Q: The target is a DUF2493 domain-containing protein from Planctomycetota: MKTIIAGSRSIARISSRRWDYDQLATILNTAIAESGFKTTEVISGGAGGPDRAGEQWAARNGVPITVIKPDWKLGRGAGLIRNRELAAVGEALIALHDGESTGTQDMIDHMKAAGRPVHVVVLTA

The starting binder is an antibody Fv: VH: QVQLVQSGAEVKKPGASVKVSCKGSGYDSNEFFIHWVRQAPGQRLEWIGEIFFSEGITKYNQKFKGRVTLTVDISASTAYMELSSLRSEDTAVYYCARMDVDTPPKFAFDIWGQGTLVTVSS VL: DVVMTQSPLSLPVTPGEPASISCRSSQSLRSSFGYTRLNWYLQKPGQSPQLLIYGVSNRDSGVPDRFSGSGSGTDFTLKISRVEAEDVGVYYCMQSLQLPLTFGQGTKVEIK

Where do they meet?

A: At a partly helical site with an arginine-rich patch at R9 and R13, a stretch from W72 to R84, and a segment around S101 and T102. Target residues have no prefix, while H: and L: mark the binder's heavy and light chains, each numbered sequentially. Every structure and every effect of a substitution here is inferred from computation, not measured.

Q: Does H:V101T reduce affinity for the target?

A: Yes, predicted affinity decreases. In CDR-H3, H:V101 rests against W72. Threonine has a similar shape but swaps a methyl for a hydroxyl, which may suit this setting less well. The mutant has no reliable pose to confirm that, and the starting design remains the current lead.

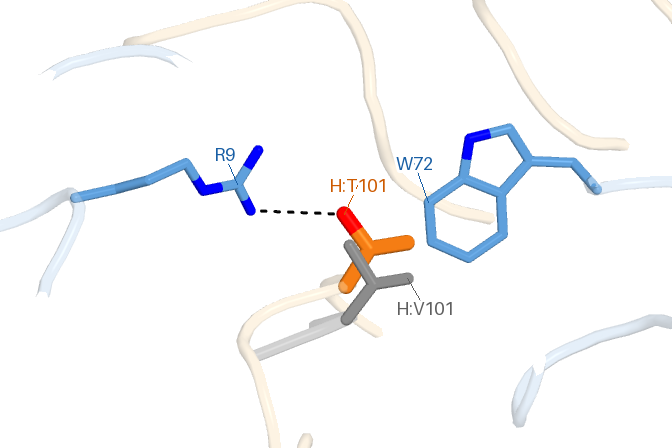
H:V101T beside R9 and W72, with the old side chain gray, the new one orange and target residues blue. In every panel, a dashed line is a polar contact in that particular model; some don't hold up in repeat predictions, and the text doesn't count them.

Q: Briefly, H:D28L + H:V101L and binding?

A: Predicted binding is greatly impaired. H:D28 in CDR-H1 lies against R13 and I14 and hydrogen-bonds to S15 and the I14 backbone. A leucine side chain cannot make those bonds, and the other leucine adds bulk beside W72. Either could be responsible, since the mutant cannot be placed with confidence.

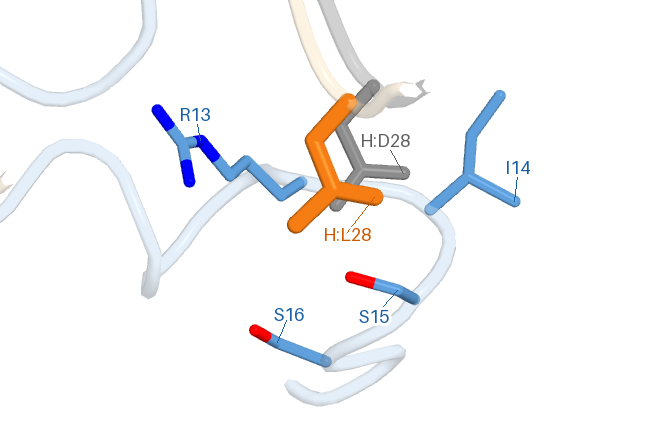
H:D28L laid onto the earlier design's pose, near R13, I14 and S15.

Q: What does H:D28I + H:K59E + H:P104T do to affinity?

A: It reduces predicted affinity sharply, leaving no dependable pose. The polar side chain of H:D28 goes again. H:K59 in CDR-H2, which donates a hydrogen bond to the K73 backbone, reverses charge, and CDR-H3 loses a rigid proline that sits against T102 and G103. The three effects cannot be separated.

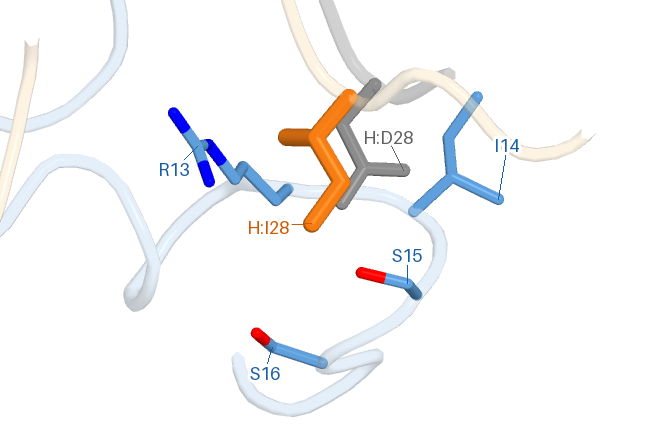
H:D28I superimposed on the earlier design's pose, with R13, I14 and S15.

Q: Does H:K106M improve complementarity at the interface?

A: Yes, modelled binding improves, and this becomes the current lead. The CDR-H3 lysine has no consistent partner, whereas methionine settles against T102, plausibly because an uncharged, flexible chain suits threonine's methyl group. Nearby, H:D102 gains hydrogen bonds to S101 and the T102 backbone, though it gives up its salt bridge with R13.

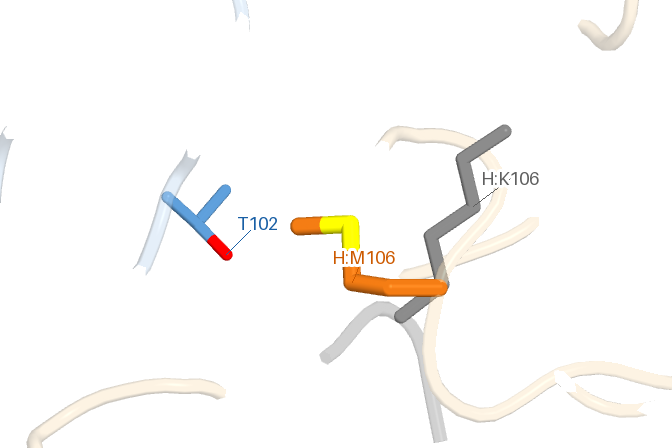
H:K106M next to T102.

Q: Does H:E55L + L:F33Y reduce affinity?

A: Yes, computed affinity falls steeply. H:E55 in CDR-H2 only grazes W72, while L:F33 in CDR-L1 lies against L80, I81 and R84. A tyrosine hydroxyl might fit that largely nonpolar patch poorly, or losing an acid might matter at so basic a site. The pose is too uncertain to decide.

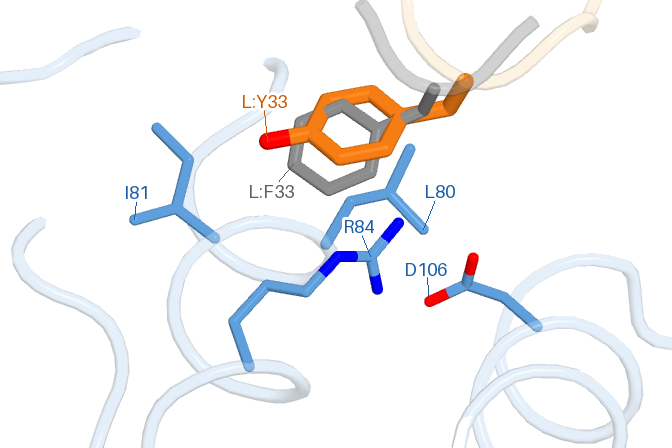
L:F33Y with L80, I81, R84 and D106.

Q: In short, H:P105A + L:Y35H and binding?

A: Predicted binding improves, and both substitutions join the current lead. Neither proline nor alanine at H:105 holds a target contact. L:Y35 originally touches L80 and hydrogen-bonds to D106, but has no stable contact by this stage, and histidine merely brushes L80. H:T103 gains a backbone hydrogen bond to T102 as H:D102 loses its own. CDR-H3 may be resettling, but the contacts do not clearly explain the gain.

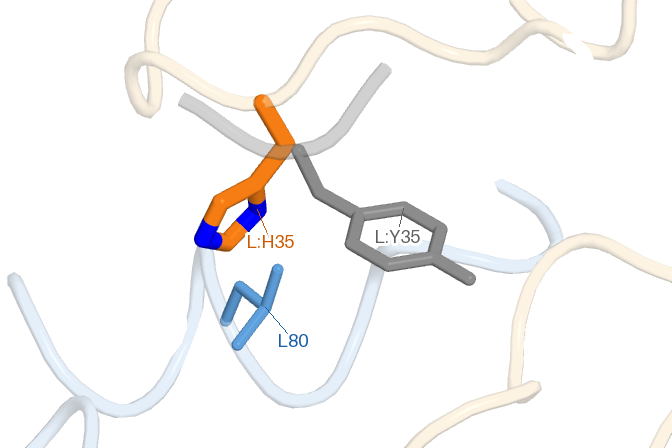
L:Y35H beside L80.

Q: What happens to affinity with H:M106K + H:F107I + L:H35Y?

A: It is predicted to drop. Restoring lysine removes methionine's contact with T102. H:F107 in CDR-H3 spans R76, G77 and L80, whereas the smaller isoleucine reaches only R76. The returning tyrosine recovers its contact with L80 and its bond to D106, but apparently does not offset the losses.

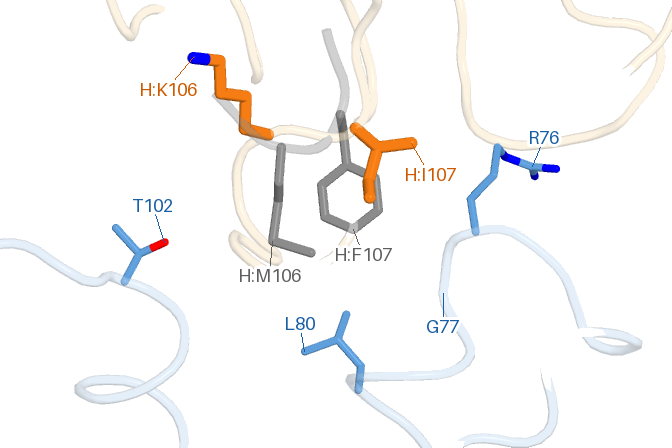
H:F107I + H:M106K with R76, G77, L80 and T102.

Q: Does H:S29D + H:M99Y + L:F33V make the interface more complementary?

A: No, modelled binding worsens. In CDR-H1, H:D29 turns a glancing contact with R13 into salt bridges with R9 and R13. In CDR-H3, H:Y99 stays against R76 and adds a hydrogen bond to its backbone. However, L:V33 hardly reaches L80 and R84 and loses I81. The lost aromatic packing may outweigh the new polar bonds, though no substitution is isolated here.

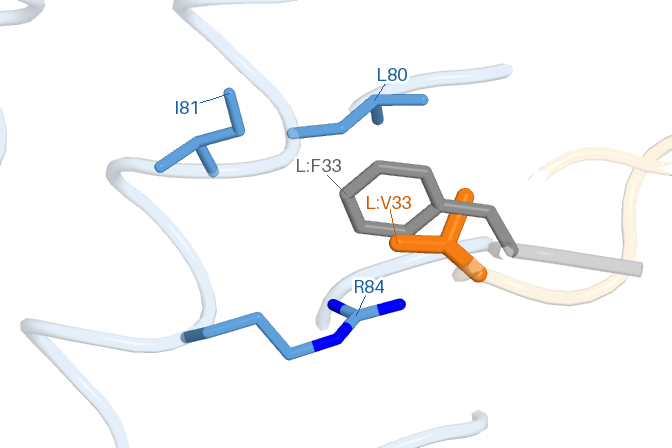
L:F33V near L80, I81 and R84.

Q: Does H:T103G lower affinity?

A: No, predicted affinity increases, making this the current lead. Glycine keeps the backbone hydrogen bond to T102 and adds one between the two main chains. H:P104 also bonds to T102, and H:D102 trades a bond to the G103 backbone for one to the R9 backbone. Glycine's small size and flexibility probably let CDR-H3 fit more closely.

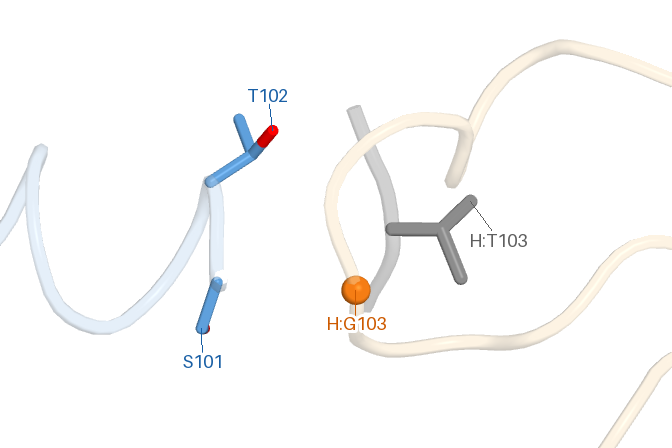
H:T103G alongside S101 and T102.

Q: Briefly, how does H:D102T affect binding?

A: It impairs predicted binding. Aspartate lies against R9 and hydrogen-bonds to its backbone and to S101. Threonine keeps only the packing, and neighbouring H:G103 loses its bonds to T102. The carboxylate seems to help hold this part of the loop in place.

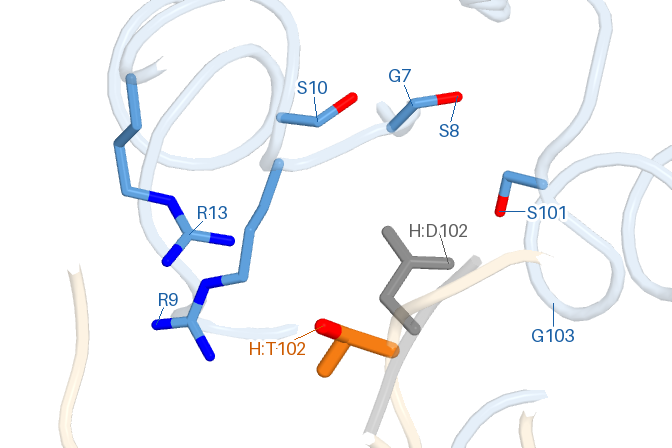
H:D102T with target residues including R9, R13, S101 and G103.

Q: And what does H:D102Q do to affinity?

A: It reduces computed affinity, so aspartate stays. Glutamine preserves both interactions with R9 but misses S101. Both replacements thus lose the S101 bond and the negative charge, suggesting that a short acid suits this spot beside an arginine.

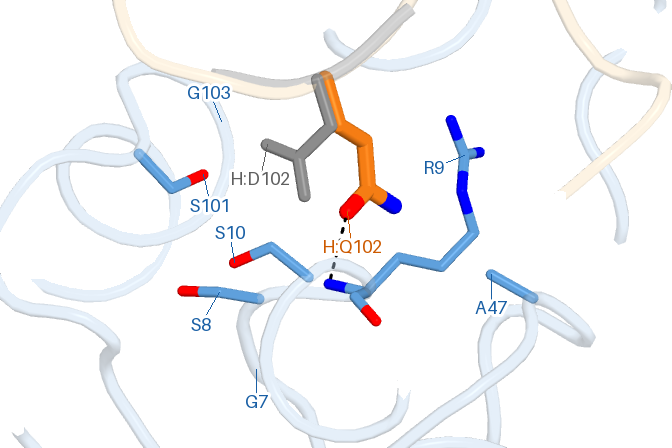
H:D102Q with target residues including S8, R9, S101 and G103.

Q: Does H:F33D + H:E50Q + L:L97D improve the fit?

A: No, predicted binding is far worse, with no trustworthy pose. In the current lead, H:F33 in CDR-H1 covers W72, G75 and R76, H:E50 in CDR-H2 forms a salt bridge with R76, and L:L97 in CDR-L3 skims that arginine. The mutant removes both the ring and the established charge partner, and new acids nearby apparently cannot stand in for them.

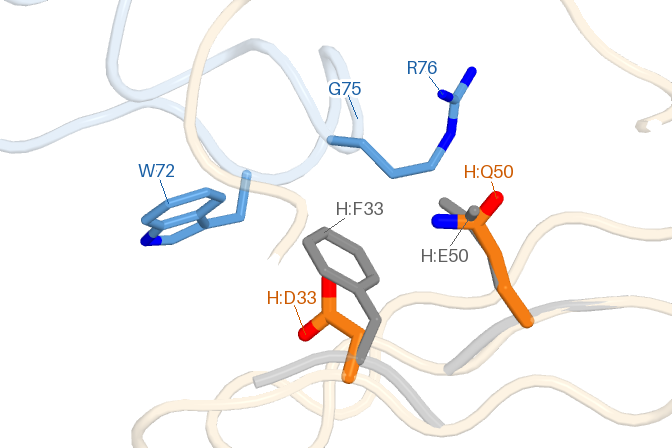
H:F33D + H:E50Q laid onto the earlier design's pose, with W72, G75 and R76.

Q: Does H:S29F + H:F53V + H:V101T reduce affinity?

A: No, modelled affinity rises, and all three enter the current lead. H:F29 loses serine's faint contact with R13, and H:53 in CDR-H2 has no lasting contact before or after. H:T101 keeps valine's contact with W72 but not the one it now has with R9. Elsewhere, H:E31 gains a salt bridge with R13, H:F32 meets R13, and H:E55 closes on W72.

Since H:V101T alone fares worse in the starting design, its effect may depend on the surrounding loops, or its companions may compensate for it.

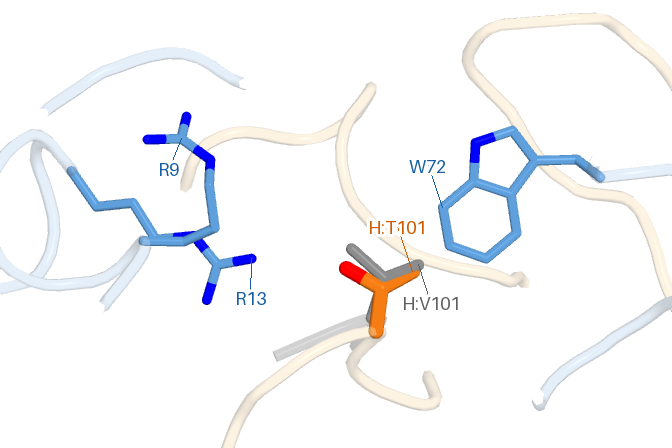
H:V101T with R9, R13 and W72.

Q: In brief, H:I57V + H:D102N + H:G103L and binding?

A: Predicted binding suffers badly, and the pose becomes unreliable. Valine shortens a CDR-H2 side chain that touches W72 and K73. Asparagine removes the charge beside R9, and leucine adds bulk where glycine's backbone bonds to T102. The CDR-H3 changes fit the earlier single mutants, but any of the three could contribute.

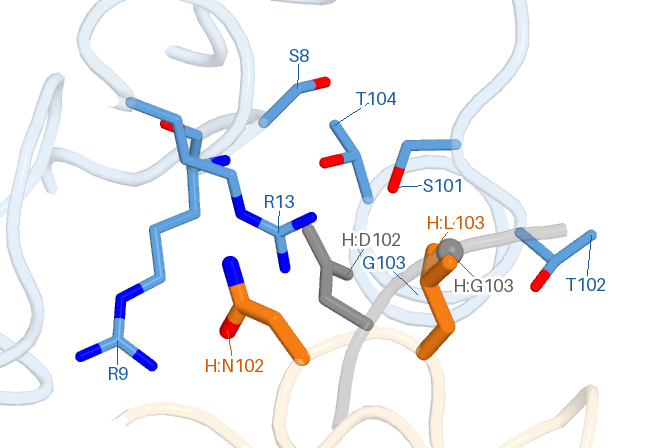
H:D102N + H:G103L with target residues including R9, S101, T102 and G103.

Q: Which design comes out best overall?

A: The one carrying H:S29F + H:F53V + H:V101T + H:T103G + H:P105A + H:K106M + L:Y35H. It has a confidently modelled interface and is predicted to bind far better than the start.

Its sequence is: VH: QVQLVQSGAEVKKPGASVKVSCKGSGYDFNEFFIHWVRQAPGQRLEWIGEIFVSEGITKYNQKFKGRVTLTVDISASTAYMELSSLRSEDTAVYYCARMDTDGPAMFAFDIWGQGTLVTVSS VL: DVVMTQSPLSLPVTPGEPASISCRSSQSLRSSFGHTRLNWYLQKPGQSPQLLIYGVSNRDSGVPDRFSGSGSGTDFTLKISRVEAEDVGVYYCMQSLQLPLTFGQGTKVEIK

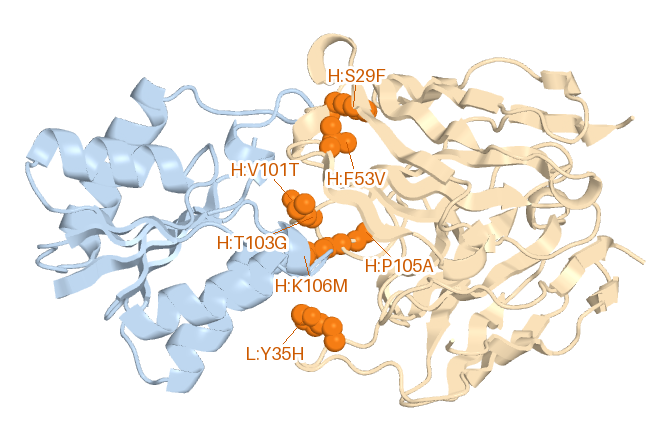
The whole final complex, with the target pale blue, the binder pale orange and side chains that differ from the start as orange spheres.

Q: What does this target want from a binder?

A: The predictions favor a CDR-H3 that fits closely against S101 and T102, with a short acid at H:102, glycine at H:103 and methionine rather than lysine at H:106. Single substitutions support each of these.

Less directly, they favor aromatic rings at H:F33 and H:F52 around W72, and at H:F107 and L:F33 around L80. Acids meet the arginine-rich parts, with H:E50 at R76 and H:D28, H:E31 and H:D100 around R13, while H:K59 bonds to the K73 backbone.

They disfavor neutral replacements for H:D102, along with combinations that make H:D28 hydrophobic, neutralize H:E50, or replace H:F33, H:F107 or L:F33. Extra salt bridges should not be expected to make up for lost aromatic packing.